# Side-chain replacements in a nanobody against a DUF86 domain-containing protein

The target is a DUF86 domain-containing protein, with the sequence: MDTTESILTSVKKLLGIDESYTHFDADLIMHINSVFSILGQMGVGPKKGFAISGADEKWSDFLEDDPGRLALVKSYMHLKVRLLFDLPTASSAVDAMNRQISEFEWRLFVAADNAAREGESQNG

The starting nanobody, numbered sequentially rather than by an antibody scheme, is: QVQLVESGGGLAKPGGSLRLSCVATGTISYIRLMGWYRQAPGKDRELVAEISRGGIAYYADSVKGRFTISRDDAKNAVYLQMSDLKSEDTAVYYCNIQIRLSEDNLSDTEDYWGQGTRVTVSS

Modelled complex:
């Protein structure tokens, strides 16, 4: 995925919502920002926090030069927002998505923690 | 094939209430969006309210605070509770559903429309 792509537009695209269909934008922005708050608490993204207000903010504004971690962030964002917006019909599918969310949170936390430890040890 | 059966339209006085219902039947794998549109004589069809499977609802400004949309996925049904009705709410109300055809391509969808139910608000 293009790191210069709009965060809001890319989330809408993954949900199957056309860019021009703006009726849910306010609610989507609130949910996206909730996820960015959680990511911030895990140590992912800017230390000052991150939020969007419309379609102008890009993935590179959140996390630059790490396409692997950014792909994980996008997958996590999609799962979290999809559960709030487009809940699957089966409870087992919801349970599976929640387990994937927990797995992604662990992976994102471990990646952030490893980067912090590598930064500390590199001065040796 | 998918069929939509609408009910609940009719005549109301200003300040009154009506409850519209729409039930989808047929081969239905996944209903992503359910909604109500309306068309007054001489005007374009406009979105009144829609609700995602997750329960996120949108309302047109003209009905916000007076109308409530809800869905019952066990029955493949969508409802519009209309309260504090006004003469400008007079229109034919159409049920719309968007069925997702693929779990892998979420934009692969198909829309279905009801034939409409008339709501008339007059003193």
């Amino acid at each position: 995925m293009d790191t210069t792509e709009s965060i809001l537009t890319s989330v809408k695209k993954l949900l199957g919502i056309d860019e021009s269909y703006t009726h849910f934008d306010a609610d989507l922005i609130m949910h996206i920002n909730s996820v960015f708050s959680i990511l911030g608490q895990m140590g992912v993204g800017p230390k000052k926090g991150f939020a969007i207000s419309g379609a102008d903010e890009k993935w590179s504004d959140f996390l630059e030069d790490d396409p692997g971690r950014l792909a994980l962030v996008k997958s996590y964002m999609h799962l979290k927002v999809r559960l709030l917006f487009d809940l699957p019909t089966a409870s087992s599918a919801v349970d599976a998505m929640n387990r994937q969310i927990s797995e992604f949170e662990w992976r994102l936390f471990v990646a952030a923690d490893n980067a912090a430890r590598e930064g500390e040890s590199q001065n040796g | 094939q998918v069929q939509l059966v609408e009910s609940g339209g009719g005549l109301a006085k200003p300040g009154g209430s009506l409850r519209l219902s729409c039930v989808a039947t047929g081969t239905i794998s996944y209903i992503r969006l359910m909604g109500w549109y309306r068309q007054a004589p001489g005007k374009d069809r406009e979105l009144v309210a829609e609700i995602s499977r997750g329960g996120i609802a949108y309302y047109a400004d003209s009905v916000k605070g007076r109308f409530t949309i809800s869905r019952d996925d066990a029955k493949n049904a969508v409802y519009l509770q209309m309260s504090d009705l006004k003469s400008e709410d007079t229109a034919v109300y159409y049920c719309n559903i968007q069925i997702r055809l693929s779990e892998d391509n979420l934009s692969d969808t198909e829309d279905y429309w009801g034939q409409g139910t008339r709501v008339t608000v007059s003193s």

All structures and binding effects described here are predicted by computation, and none is measured in the laboratory.

(1) The first mutant combines Y58S in CDR2 with E103D in CDR3, and predicted affinity falls. In the starting nanobody, Y58 rests against target H23 and E103 forms a salt bridge with target R82. Serine removes the ring and aspartate shortens the reach of the charge, so either could be responsible, but the mutant has no reliable modelled pose in which to check.

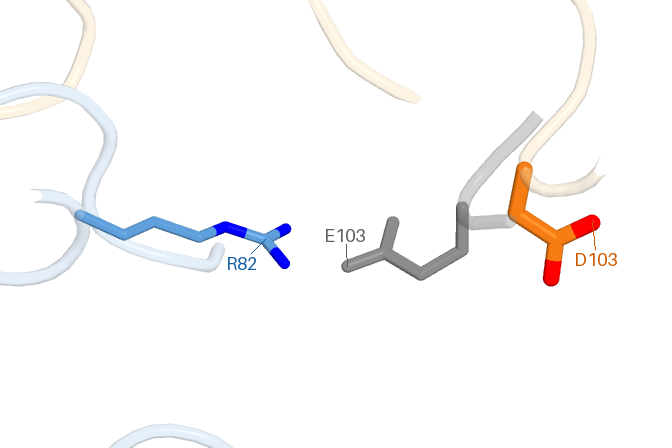
E103D near target R82, with the mutant laid onto the earlier pose, the old side chain in gray, the new one in orange and the target in blue. Here and below, any dashes link polar atoms that lie close in one sampled model; the text follows the consensus of the predictions, so the two can differ.

(2) S52G, in CDR2, is predicted to diminish binding. Nanobody S52 lies against target F85 and hydrogen-bonds to its backbone. Although the mutant cannot be placed with confidence, the likely cost is the loss of this small polar side chain, perhaps compounded by the flexibility of glycine.

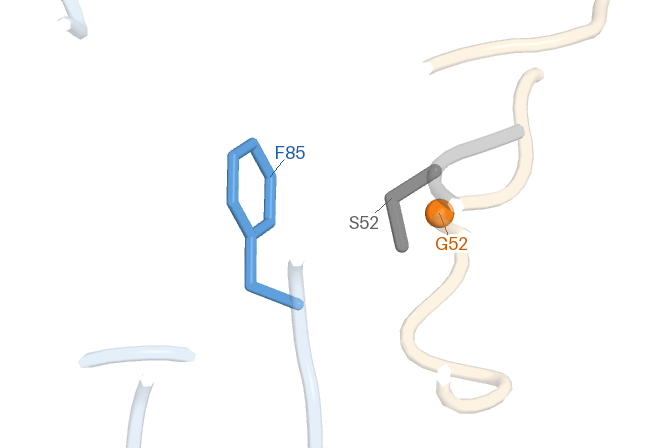
S52G beside target F85.

(3) With L33P in CDR1 and S52I, computed binding goes down. Nanobody L33 originally touches target F24, near the contact between S52 and target F85. Proline may distort the backbone, while isoleucine adds bulk and lacks a hydroxyl. The bound arrangement is uncertain, and the two effects cannot be separated.

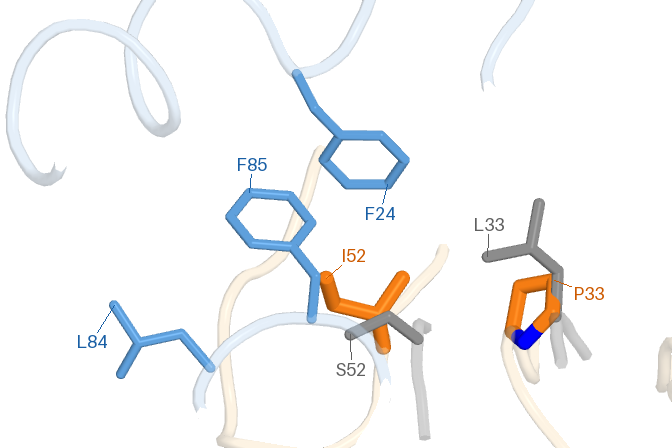
S52I and L33P with target F24, L84 and F85.

(4) Y58M alone is inferior by the score to the starting design. It exchanges the ring lying against target H23 for a flexible chain, which may support that contact less well in this setting. No dependable pose is available to confirm this.

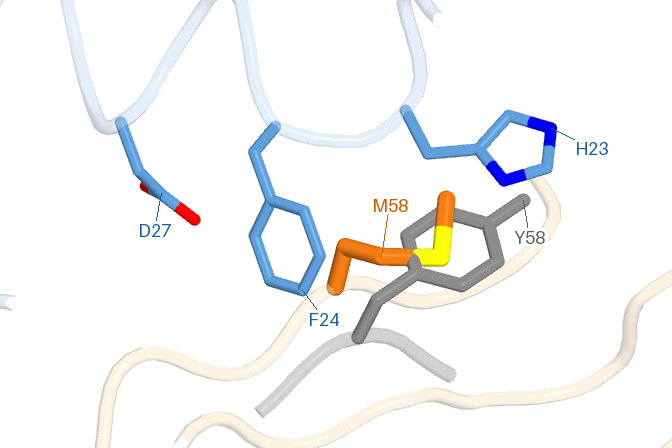
Y58M with target H23, F24 and D27.

(5) Pairing Y30L in CDR1 with Y58F leaves predicted affinity about the same. Nanobody Y30 hydrogen-bonds to target D86 and the L87 backbone, whereas L30 retains only the contact with target T89. Nanobody R53 gains a hydrogen bond to that same backbone, possibly compensating. F58 still meets target H23, suggesting that the tyrosine hydroxyl is dispensable there.

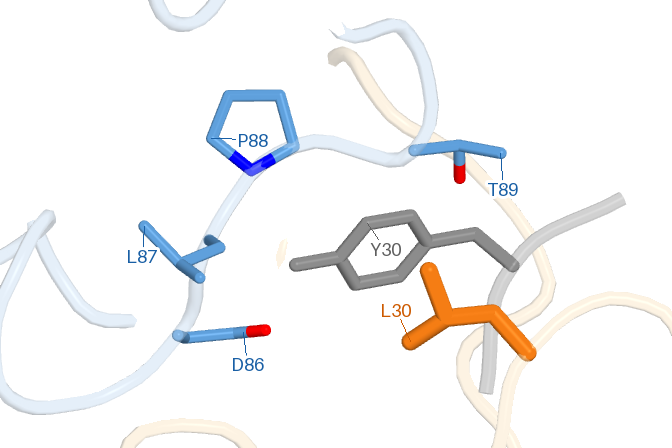
Y30L beside target D86, L87, P88 and T89.

(6) I56V, in CDR2, makes no appreciable difference to computed binding. Valine reaches the same target residues as isoleucine, F24, D27 and F85, so the smaller branched side chain appears sufficient. Nanobody Y30 also picks up a contact with target P88. The starting design remains the running best.

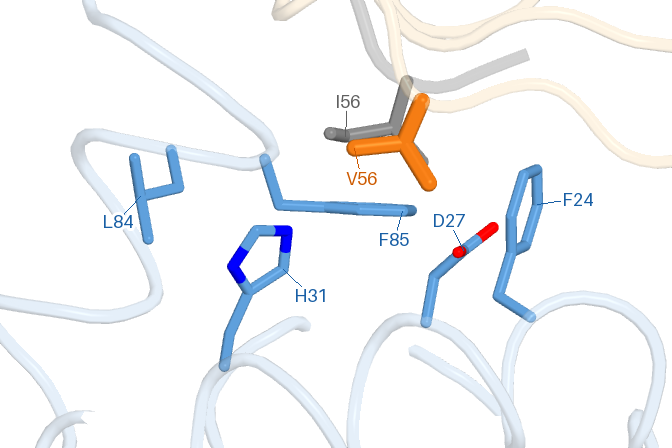
I56V among target F24, D27, H31, L84 and F85.

(7) The CDR1 replacements R32K and L33F are together predicted to boost binding. K32 preserves the hydrogen bonds to the backbone of target L15 and G16, while giving up arginine's contact with target D86. Where L33 touches only target F24, F33 reaches I17, Y21, F24 and F85, and nanobody R53 gains a hydrogen bond to the target L87 backbone. Better filling of this largely aromatic patch is a plausible explanation, although neither replacement is tested alone. Both enter the running best.

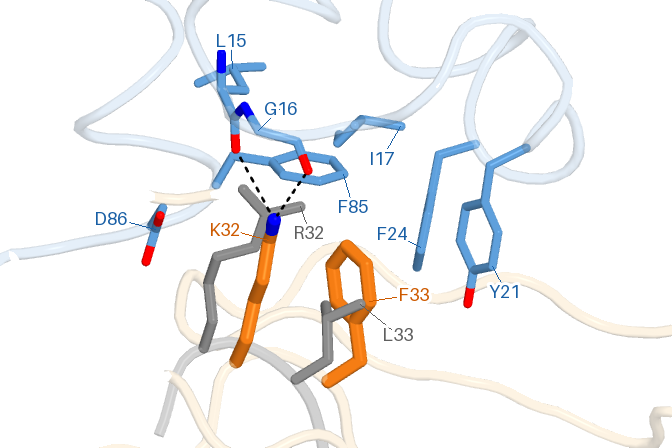
R32K and L33F with target L15, G16, I17, Y21, F24, F85 and D86.

(8) When K32D is combined with the reversion F33L, predicted affinity falls sharply, and no trustworthy pose emerges. Lysine can donate hydrogen bonds to the backbone carbonyls of target L15 and G16, which a negatively charged aspartate cannot do. Leucine presumably also surrenders much of the ring's contact with the target's aromatic patch.

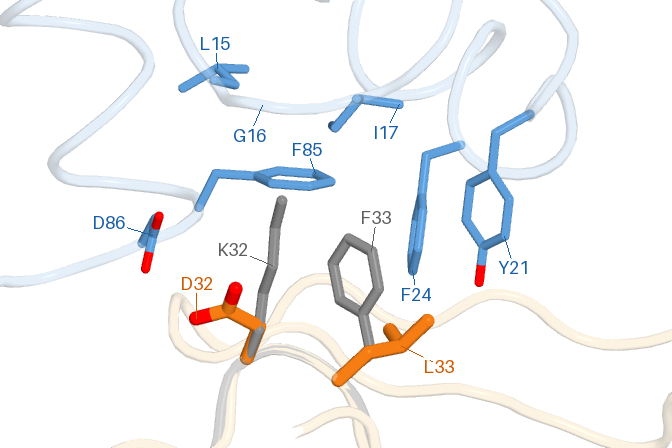
F33L and K32D laid onto the earlier pose, near target L15, G16, I17, Y21, F24 and F85.

(9) E50L in CDR2 with L106V in CDR3 is level with the running best by the score and is not retained. L50 trades hydrogen bonds to target Y21 and H23 for nonpolar contact with them, and still touches F24. V106 keeps target L15 but meets G16 in place of R82. Nearby, the salt bridge to target R82 passes from nanobody E103 to D104, and E103 bonds to target T89. Nanobody Y30 and S107 lose their contacts with target L87 and G16, respectively. These gains and losses seem to cancel.

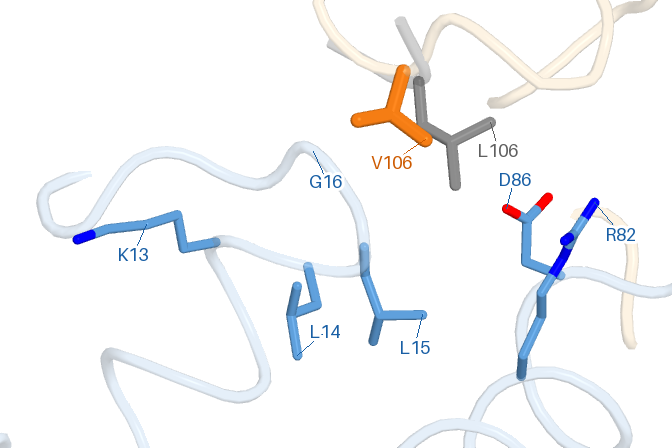
L106V with target K13, L14, L15, G16, R82 and D86.

(10) Y58M is now made in the presence of K32 and F33, and predicted affinity rises. Tyrosine and methionine both lie against target H23 and F24, so the contacts do not explain the gain. The same replacement is unfavorable in mutant 4, which shows that its effect depends on the background, perhaps because nanobody F33 also bears on target F24. M58 is carried forward.

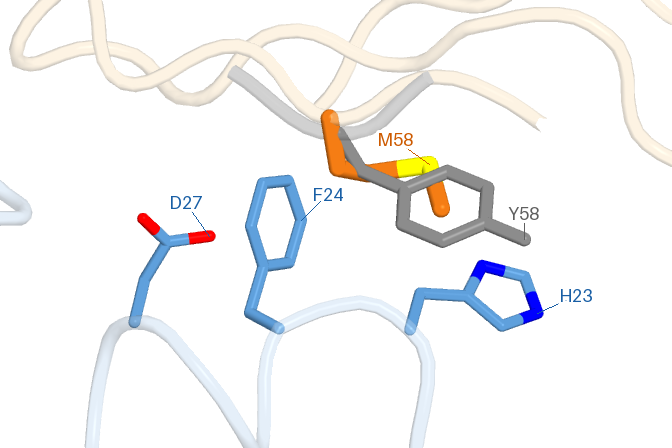
Y58M beside target H23, F24 and D27.

(11) The adjacent CDR2 replacements R53M and G54Y send computed binding down steeply. In the running best, R53 hydrogen-bonds to the target L87 backbone, and the backbone of G54 bonds to that of target F85. Methionine lacks arginine's donor groups, and tyrosine may crowd the close approach of the two chains. Both explanations are tentative because the mutant's position on the target is unresolved.

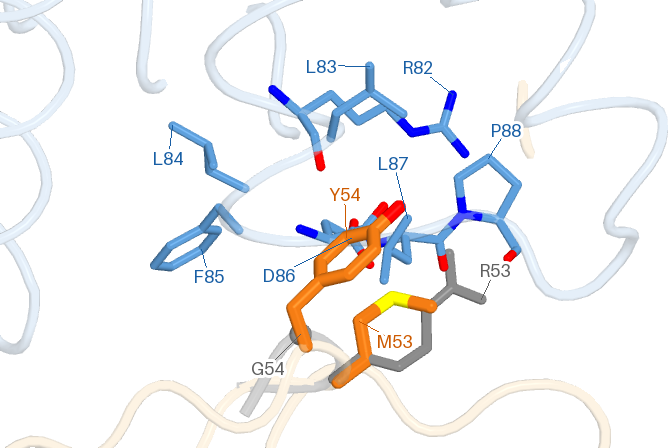
G54Y and R53M laid onto the earlier pose, alongside target R82 through P88.

(12) A mutant carrying Y30N and M58H is inferior by the score. N30 sits against target T89, which Y30 now only grazes. H58 keeps the contacts with target H23 and F24 and adds a hydrogen bond to the H23 backbone. These added contacts do not account for the decline, though burying a more polar side chain can cost more than a hydrogen bond returns.

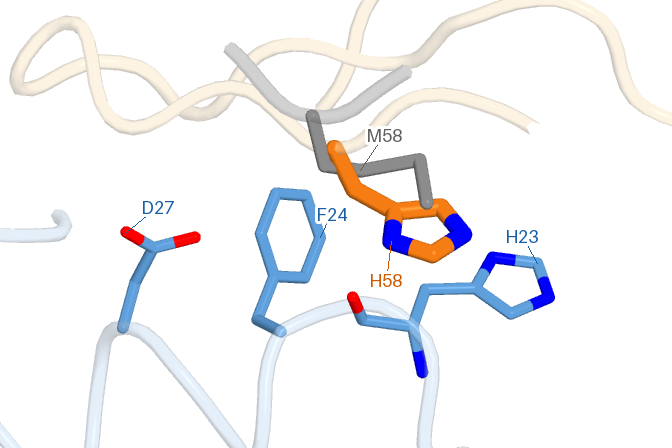
M58H with target H23, F24 and D27.

(13) Y30N paired instead with I56V is superior by the score, and both replacements join the running best. N30 has no persistent target contact here, and V56 touches target D27 and F85 but not F24, so the contacts offer no clear reason. The neutral result of I56V in mutant 6 hints at a role for N30, but that comparison involves a different background.

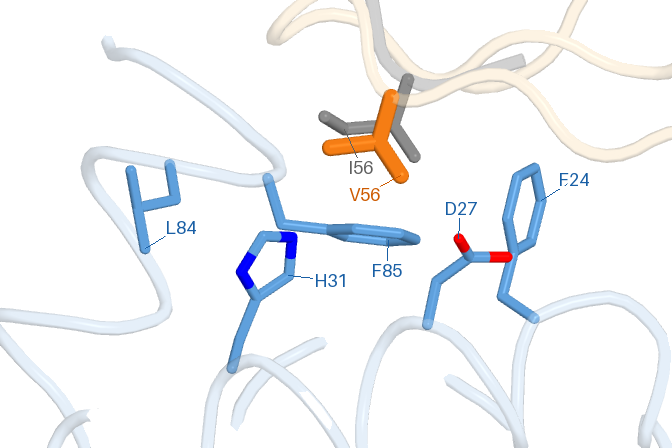
I56V near target F24, D27, H31, L84 and F85.

(14) With S29F in CDR1 and S107G in CDR3, computed binding goes up, and both are kept. Neither serine nor phenylalanine at nanobody position 29 engages the target steadily, and G107 only brushes target G16, against which S107 rests. The benefit may come from loop shape rather than direct contact, and it cannot be assigned to either replacement.

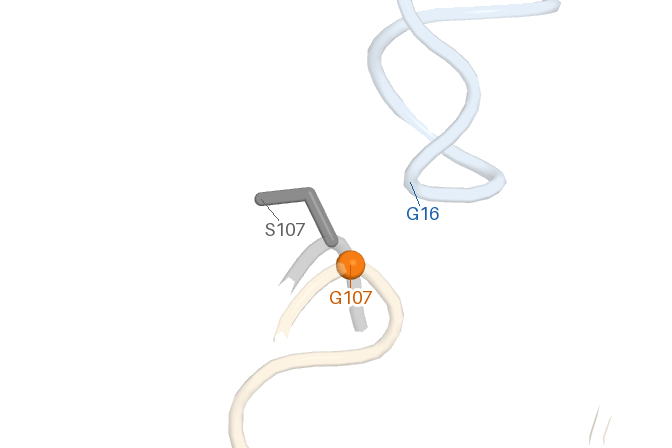
S107G beside target G16.

(15) F33Y is predicted to diminish binding greatly. The ring still meets target Y21, F24 and F85, but loses I17. Since the only chemical change is an added hydroxyl, the likely inference is that this snug, hydrophobic site accommodates a polar tip poorly.

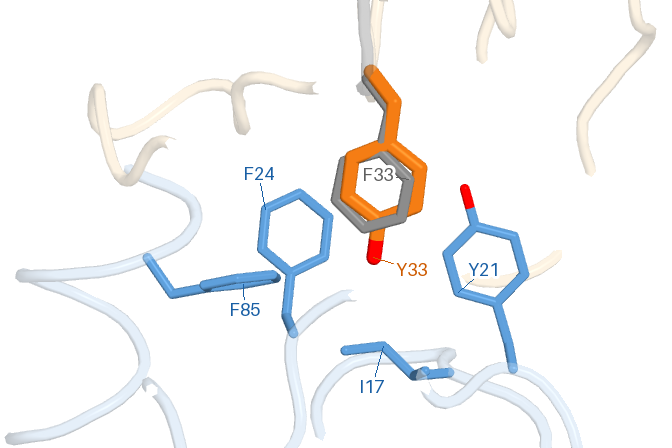
F33Y among target I17, Y21, F24 and F85.

(16) M58N with L106Y is far inferior by the score and yields no convincing pose. Asparagine is shorter and more polar than the methionine that covers target H23 and F24. Tyrosine may be too large for the place that leucine occupies against target L15 and R82. Either or both could explain the loss.

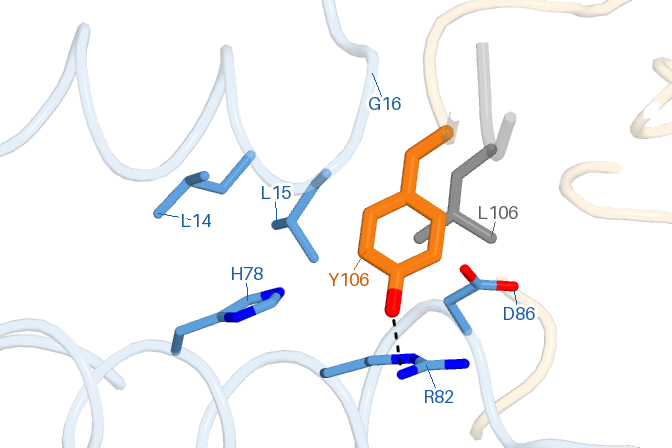
L106Y with target L14, L15, G16, H78, R82 and D86.

(17) On introducing K32Q and G54H, predicted affinity falls by a wide margin, and the complex cannot be modelled reliably. Glutamine removes the charge from the side chain that bonds to the target G16 backbone. Histidine adds bulk where the nanobody backbone meets that of target F85. As in mutant 11, crowding at position 54 is plausible but is not isolated.

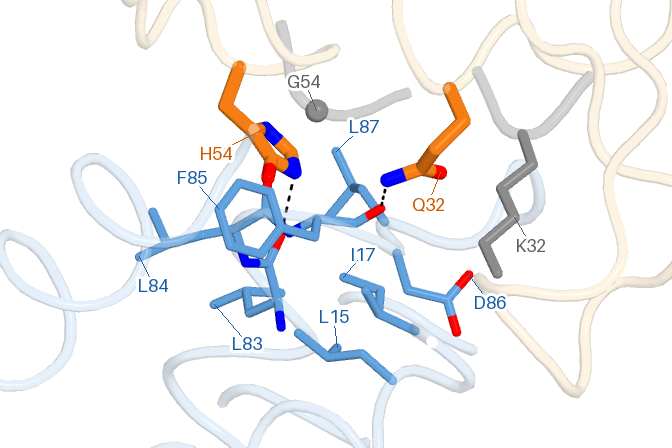
G54H and K32Q with target L15, I17 and L83 through L87.

The best design overall is mutant 14, which carries S29F, Y30N, R32K, L33F, I56V, Y58M and S107G. Its predicted binding is far better than that of the starting nanobody, and its interface is modelled with moderate confidence.

Its sequence is: QVQLVESGGGLAKPGGSLRLSCVATGTIFNIKFMGWYRQAPGKDRELVAEISRGGVAMYADSVKGRFTISRDDAKNAVYLQMSDLKSEDTAVYYCNIQIRLSEDNLGDTEDYWGQGTRVTVSS

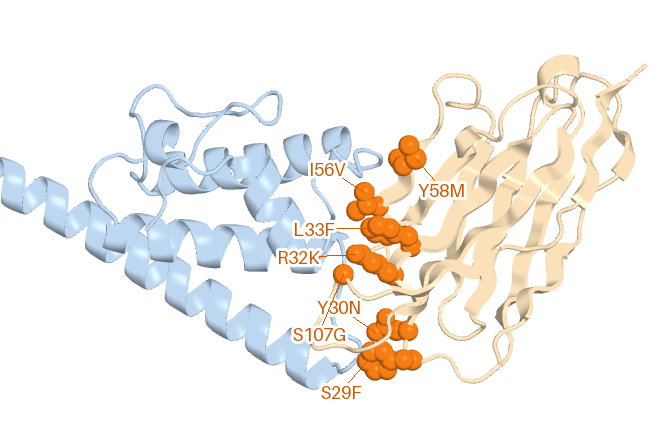
The final complex, with the target in pale blue, the nanobody in pale orange and the side chains that differ from the start as orange spheres.

The predictions favor a binder that covers the target patch of I17, Y21, H23, F24 and F85 with well-fitted nonpolar side chains. Phenylalanine at nanobody position 33 is central, supported by valine or isoleucine at 56 and, once K32 and F33 are present, methionine at 58.

Around this patch, they favor hydrogen bonds to the target backbone: from nanobody K32 to target G16, from the small S52 and G54 to target F85, and from R53 to target L87. In the final model, nanobody R100 and E103 form salt bridges with target D86 and R82, while nanobody N30 and Q98 bond to target T89 and Y21. Nanobody E50 and L106 also contact the target but tolerate a joint change to leucine and valine.

The clearest replacements to avoid are tyrosine at nanobody position 33 and glycine at 52, each unfavorable on its own. On the weaker evidence of paired replacements, the predictions also disfavor bulky residues at 54, loss of the positive charge at 32, and serine, asparagine or histidine at 58.